# Minibinder variants against a carrier domain-containing protein

Target, a carrier domain-containing protein: MSLSKDKMRADIAEALEIAPEEITDEANLFDLGLDSMRLMSLVMTWQDEGEEGDLSEIWEHQTFGAWWGVVAAQRAGA

Starting binder, 81 residues: SAEWKRKKKMKKKAMEILKNLPESIARYHMYDFARQGVDRGYAGKEELLELKEIGKNDPYHGEVYEQALDEVIAEYEEENN

A model of the two together, with the target as the first chain:
């Protein structure tokens, strides 16, 4: 099952224990409480759920919109 | 602990995914990963040394991973002195 923008937002919100509405495209996820351990857990979960493509670029970004941009770019090139 | 073993195994798998990251980004995330292990109570000195061995043997970022772990270990020892 492919990752949707809404699912990504929901998964991040669950990991941070905040409402999904707090995660706007401009939201800095590390300012909201994310850390490298939770980031890794999220990415590995998405890969285990069948998201194909190279998600390594996510580690270079801090905002939700940029993270979704990485995923969206993978599909556009496919 | 069982949680640390799971996190450590997951990190080792993630390092292949992260092989092409810029060195400074890879270093930061290893530092923060280890820092969180300490802060959440998953990792003490022995656990950090285990992670350091895994990190330094990484063919892509081994040097900076070792540096990151040396930094966290030094902080840990000062905090627990």
């Amino acid at each position: 099952m492919s990752l949707s923008k809404d699912k990504m937002r929901a998964d991040i919100a669950e990991a941070l224990e905040i409402a999904p509405e707090e995660i706007t495209d401009e939201a800095n996820l590390f300012d909201l409480g994310l850390d490298s351990m939770r980031l890794m857990s999220l990415v590995m979960t998405w890969q285990d759920e069948g998201e194909e493509g190279d998600l390594s670029e996510i580690w270079e970004h801090q905002t939700f919109g940029a993270w979704w941009g990485v995923v969206a770019a993978q599909r556009a090139g496919a | 602990s069982a949680e640390w073993k799971r996190k450590k195994k997951m990190k080792k798998k993630a390092m292949e995914i992260l092989k092409n990251l810029p060195e400074s980004i890879a270093r930061y995330h290893m530092y923060d990963f280890a820092r969180q292990g300490v802060d959440r109570g998953y990792a003490g000195k022995e656990e950090l040394l285990e992670l350091k061995e895994i990190g330094k043997n990484d063919p892509y970022h081994g040097e900076v991973y070792e540096q990151a772990l040396d930094e966290v270990i030094a902080e840990y020892e000062e905090e627990n002195n």

The target site was mostly helical, with hydrophobic Phe30, Met37, Met40, Met44 and Trp59 among polar Ser36, Ser41, Gln47 and Ser56 and charged Asp35, Arg38 and Glu60. The binder met it with its first two helices and the loops following them.

All structures and outcomes here were computed, and none was tested experimentally. Each candidate was compared with the reference, meaning the best design up to that point.

## 1. I17Q

Going by the prediction, I17Q probably impaired binding. In binder helix 1, Ile17 had rested against target Met44 and Ser56. The glutamine variant could not be placed reliably, so lost hydrophobic packing was only a possible cause.

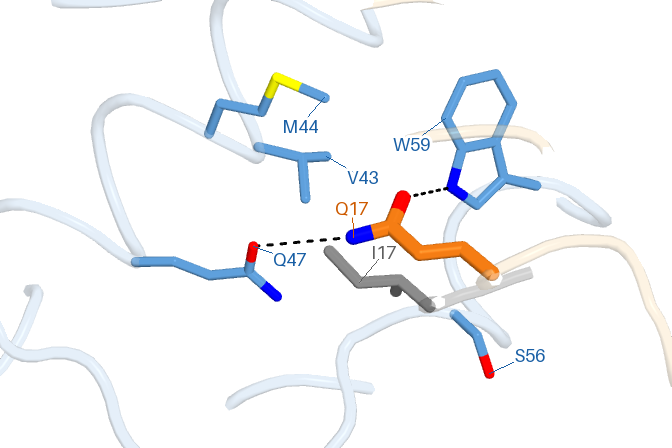
I17Q with target Val43, Met44, Gln47, Ser56 and Trp59, showing the old side chain in gray, the new one in orange and target residues in blue. The close-ups each come from a single predicted structure, whose polar contacts are dashed; the text follows the consensus of the predictions, so the two can differ.

## 2. L18F

Applied to the starting binder, L18F was predicted to be detrimental to binding. Leu18, also in binder helix 1, had contacted target Ser56 and Trp59. A larger, rigid ring may have fitted poorly there, but the modelled complex was too uncertain to tell.

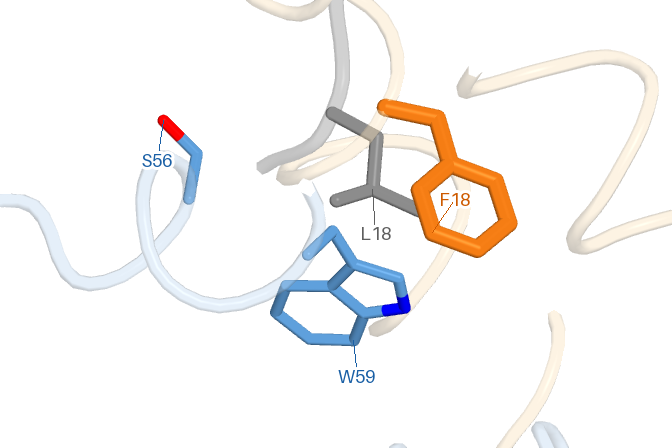
L18F, overlaid on the earlier design's pose, with target Ser56 and Trp59.

## 3. A14L

Introduced into the reference, A14L produced a gain in predicted binding. In binder helix 1, alanine had reached only target Met40, whereas leucine also reached Trp59, probably filling hydrophobic space between the two.

Binder Lys13 gained a hydrogen bond to target Gln47, and target Met40 exchanged contacts with binder Lys11 and Phe33 for ones with Lys13 and Ile17. This candidate became the reference.

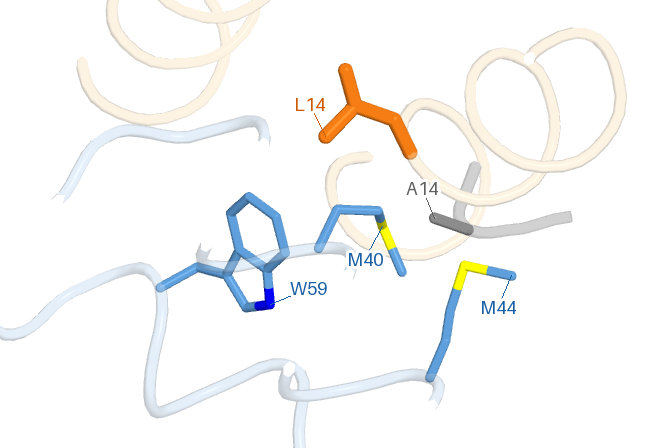
A14L with target Met40, Met44 and Trp59.

## 4. P22E

P22E probably impaired binding severely, according to the model. Pro22 had lain against target Glu60 from the loop between binder helices 1 and 2. No dependable arrangement emerged for the variant, leaving both charge repulsion and a loosened loop as possibilities.

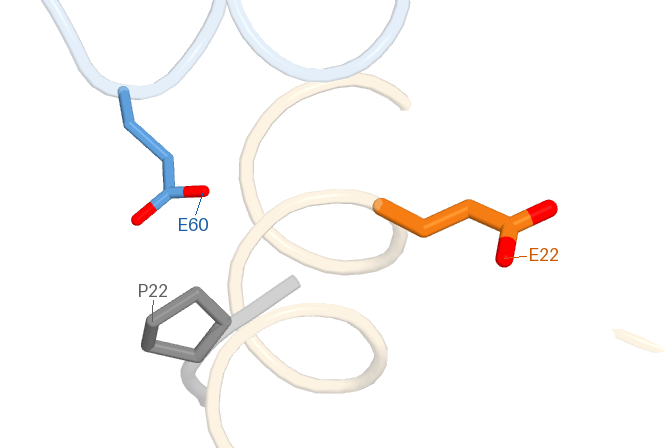
P22E, overlaid on the earlier design's pose, with target Glu60.

## 5. I17Q

Applied to the binder carrying Leu14, I17Q was predicted to benefit binding, and it was kept. Binder Ile17 had touched target Met40, Ser56 and Trp59. Glutamine instead hydrogen-bonded to target Gln47, which lost its bond to binder Lys13.

The same mutation had fared worse in candidate 1, and the two backgrounds differed only by A14L. Leucine may have supplied enough hydrophobic packing to free position 17 for a polar role.

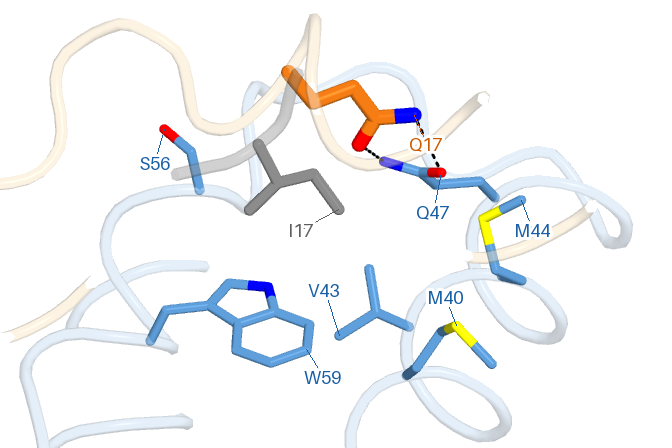
I17Q with target Met40, Val43, Met44, Gln47, Ser56 and Trp59.

## 6. P22K

In the new reference, P22K produced a large loss in computed binding. Lysine might have paired with target Glu60, which binder Pro22 had touched, but the binder's placement became uncertain. With both charges faring badly, loss of proline's backbone constraint seemed likelier than repulsion.

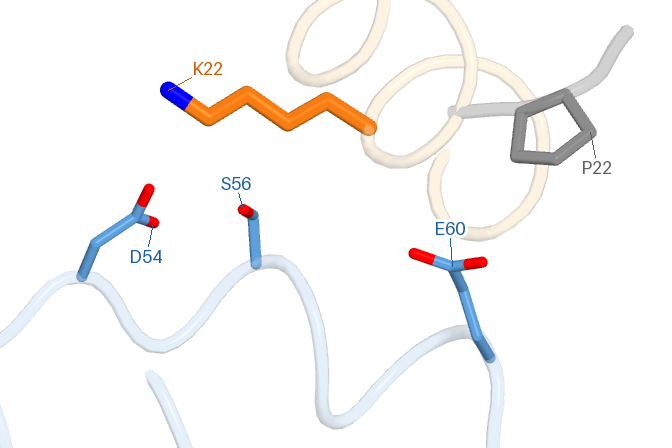
P22K, overlaid on the earlier design's pose, with target Asp54, Ser56 and Glu60.

## 7. Y28K

Y28K was expected to impair binding greatly. Tyr28 in binder helix 2 had only grazed target Phe30 and Ser36, and the variant gave no trustworthy complex. Such light contacts did not explain so large a loss.

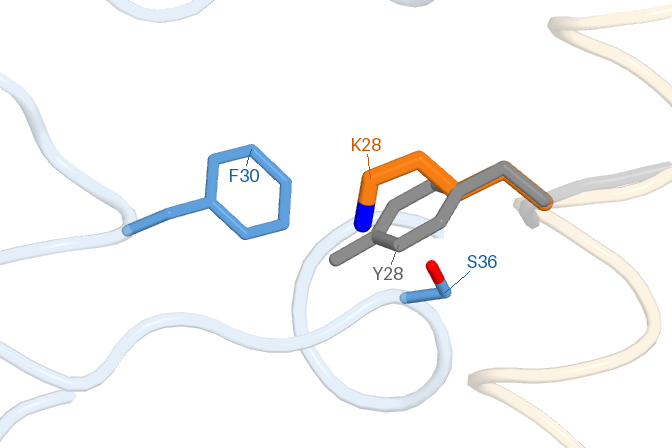
Y28K, overlaid on the earlier design's pose, with target Phe30 and Ser36.

## 8. H29Y

H29Y was predicted to be highly detrimental to binding. His29 in binder helix 2 had nestled among target Phe30, Ser36 and Trp59, hydrogen-bonding to Ser36 and the Trp59 backbone. Tyrosine lost all contact with target Ser36 while keeping the rest, and binder Gln17 lost its bond to target Gln47. The compact imidazole, with its two nitrogens, appeared better suited to bridging both partners.

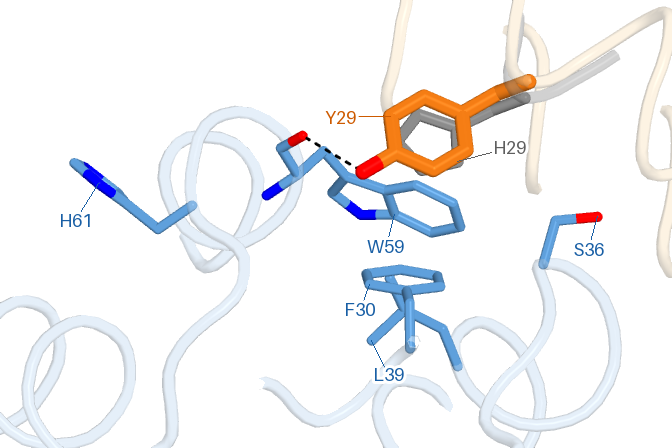
H29Y with target Phe30, Ser36, Leu39, Trp59 and His61.

## 9. Q36H

Introduced into the reference, Q36H lowered modelled binding. Gln36 in binder helix 2 had leaned on target Asp35 and Met37. Histidine kept both contacts and added a hydrogen bond to the aspartate. Changes along binder helix 1 may have outweighed that bond: Gln17 switched its hydrogen bond from target Gln47 to Trp59, and binder Lys11 and Leu18 lost contacts.

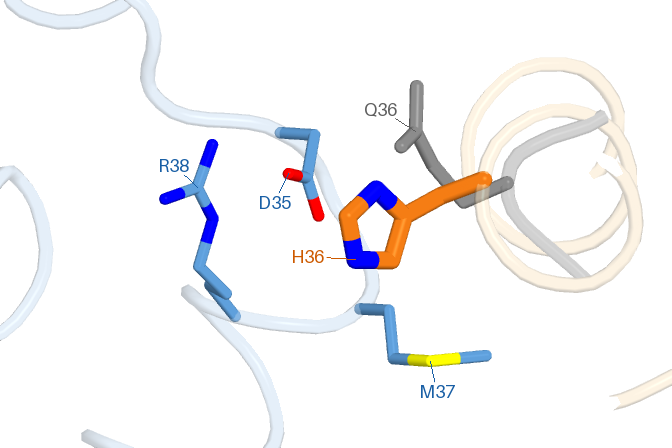
Q36H with target Asp35, Met37 and Arg38.

## 10. I25K

By the prediction, I25K probably weakened binding a great deal. Ile25 in binder helix 2 had sat against target Glu60. Lysine found no lasting partner despite its complementary charge, and the binder shifted on the target. The branched hydrophobic side chain may have helped maintain the original orientation.

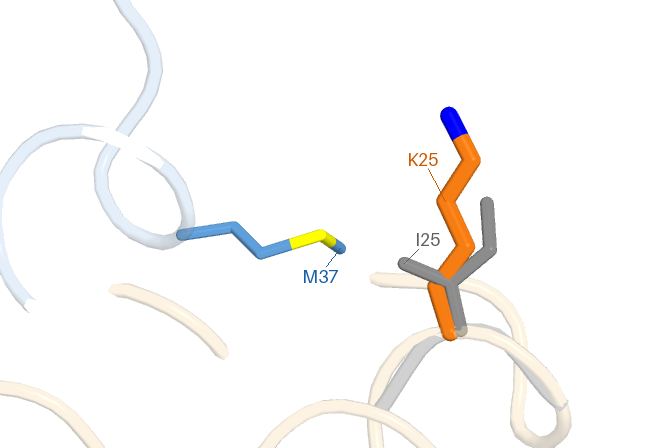
I25K with target Met37, the old binder overlaid on the new pose.

## 11. R40E

Applied to this binder, R40E was predicted to be very harmful to binding. Arg40 in binder helix 2 had formed a salt bridge with target Asp35 and touched Met37, while lying near the like charge of target Arg38. Glutamate paired with that arginine but gave up both other partners, and binder helix 1 lost contacts too. The original salt bridge and packing seemed worth more than relief of the repulsion.

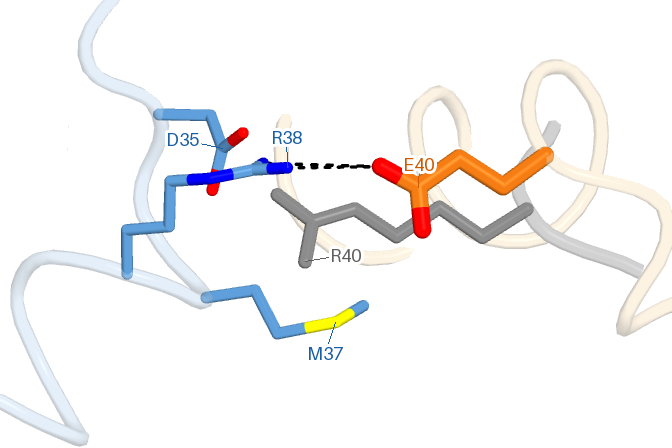
R40E with target Asp35, Met37 and Arg38.

## 12. P22R

P22R produced a large drop in predicted binding. Binder Pro22 had contacted target Glu60, but the arginine variant could not be positioned with any certainty. This third charged replacement again suggested that the loop depended on proline's shape or rigidity.

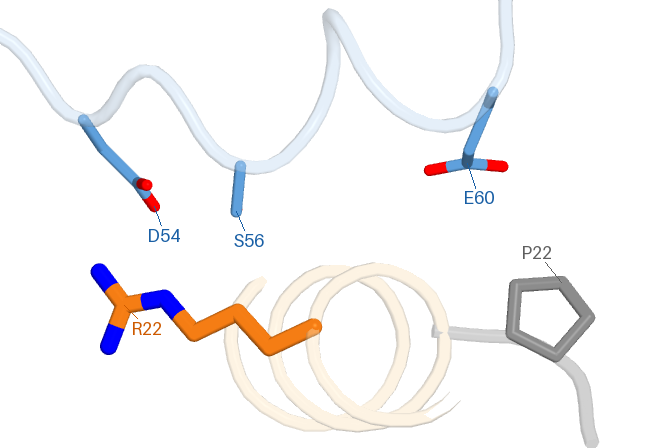
P22R, overlaid on the earlier design's pose, with target Asp54, Ser56 and Glu60.

## 13. K11F

K11F probably improved binding, as modelled, and was carried forward. Lys11 in binder helix 1 had touched target Met40, yet phenylalanine made no consistent target contact, so the benefit may have been indirect.

Binder Lys13 and Gln17 came against target Met40, and binder Met10 against target Ser41. Meanwhile, binder Gln17 lost its bond to target Gln47, and binder Lys7 and Leu18 parted from target Met37 and Ser56, respectively.

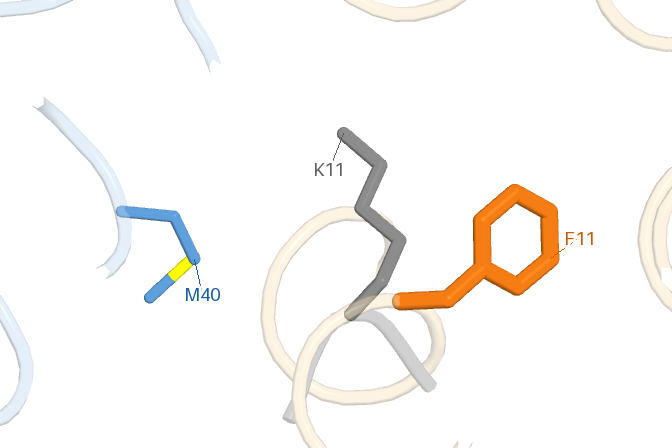
K11F with target Met40.

## 14. L14A

Applied to the updated reference, L14A was predicted to be detrimental to binding. Alanine at binder position 14 still touched target Met40 and Trp59, so its partners alone did not explain the loss. Leucine presumably filled the space more completely, consistent with candidate 3.

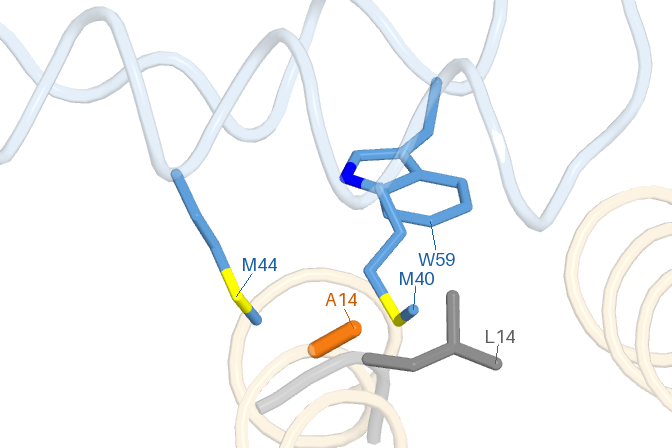
L14A with target Met40, Met44 and Trp59.

## 15. K7T

K7T produced essentially no net change in computed binding and was not kept. Lys7 in binder helix 1 no longer had a stable target contact, and threonine merely brushed target Met37. A new hydrogen bond from binder Arg6 to target Ser41 brought no evident advantage.

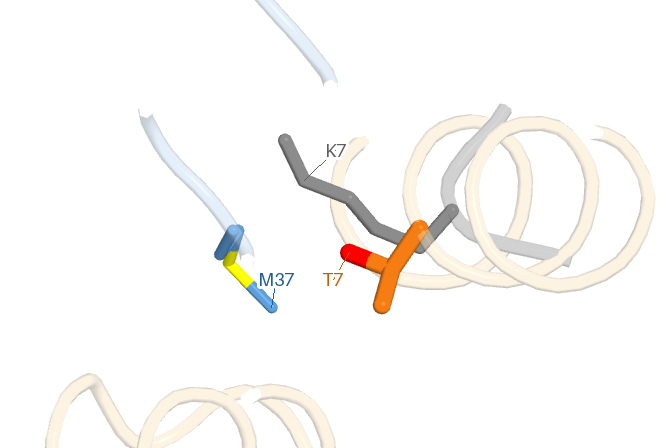
K7T with target Met37.

## 16. D32S

In the model, D32S probably impaired binding. Asp32 in binder helix 2 had packed against target Ser36 and hydrogen-bonded to its side chain and backbone, despite the nearby negative charge of target Asp35. Serine kept the bonds but lost the packing, and binder Arg40 lost its salt bridge to target Asp35. The binder's aspartate may have helped position that arginine.

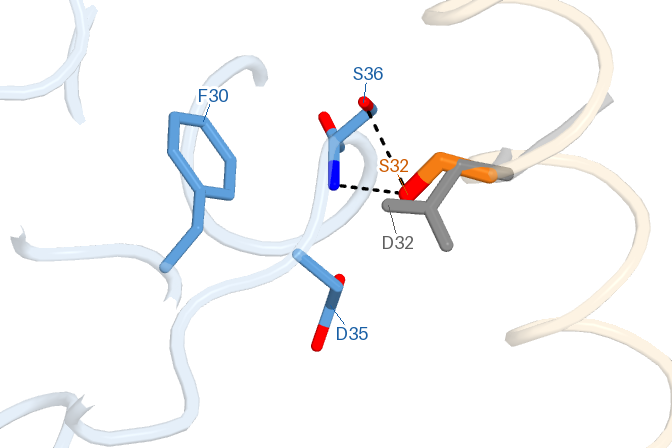
D32S with target Phe30, Asp35 and Ser36.

## 17. Y42H

Y42H was predicted to be roughly neutral for binding, and the reference stayed unchanged. From the loop after binder helix 2, both tyrosine and histidine lay against target Met37, suggesting that either ring could cover it.

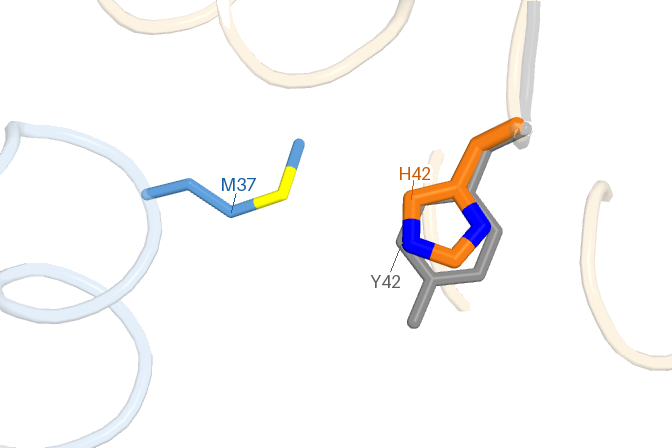
Y42H with target Met37.

## The resulting design

The best design was candidate 13, carrying K11F/A14L/I17Q, and its predicted binding was far better than that of the starting binder.

Final sequence: SAEWKRKKKMFKKLMEQLKNLPESIARYHMYDFARQGVDRGYAGKEELLELKEIGKNDPYHGEVYEQALDEVIAEYEEENN

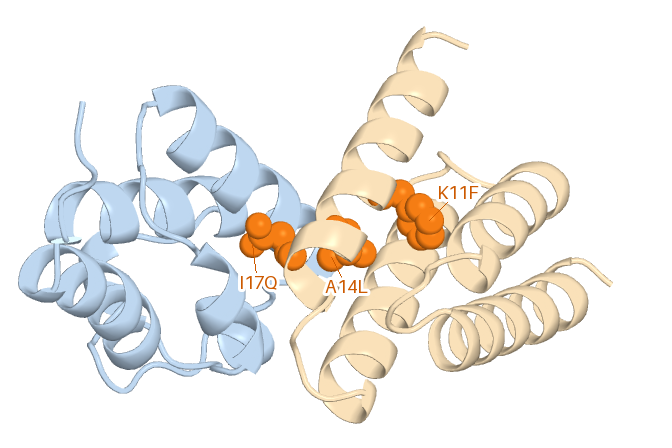
The whole final complex, with the target in pale blue, the binder in pale orange and the side chains changed by K11F/A14L/I17Q as orange spheres.

## What the target wanted from a binder

The predictions favored hydrophobic cover over target Met40, Met44 and Trp59, supplied by binder Met10, Leu14, Leu18 and Leu21, with Lys13 alongside. Leucine outperformed alanine at binder position 14 in both backgrounds. Gln17 was preferred only once that leucine was present, and it ended up hydrogen-bonded to target Trp59. Binder Phe11 helped without a steady target contact.

Around target Asp35 and Ser36, the predictions favored specific polar side chains on the binder: His29 to bridge target Ser36 and the Trp59 backbone, binder Asp32 to hold the same serine, and binder Arg40 to pair with target Asp35. Binder Phe33, Gln36 and a ring at position 42 covered target Met37.

The binder changes to avoid were charged replacements for Pro22, lysine at 25 or 28, tyrosine at 29 and charge reversal at 40, followed by phenylalanine at 18, serine at 32 and histidine at 36. Positions 7 and 42 each tolerated the one substitution tried. A new hydrogen bond or salt bridge did not by itself ensure better predicted binding.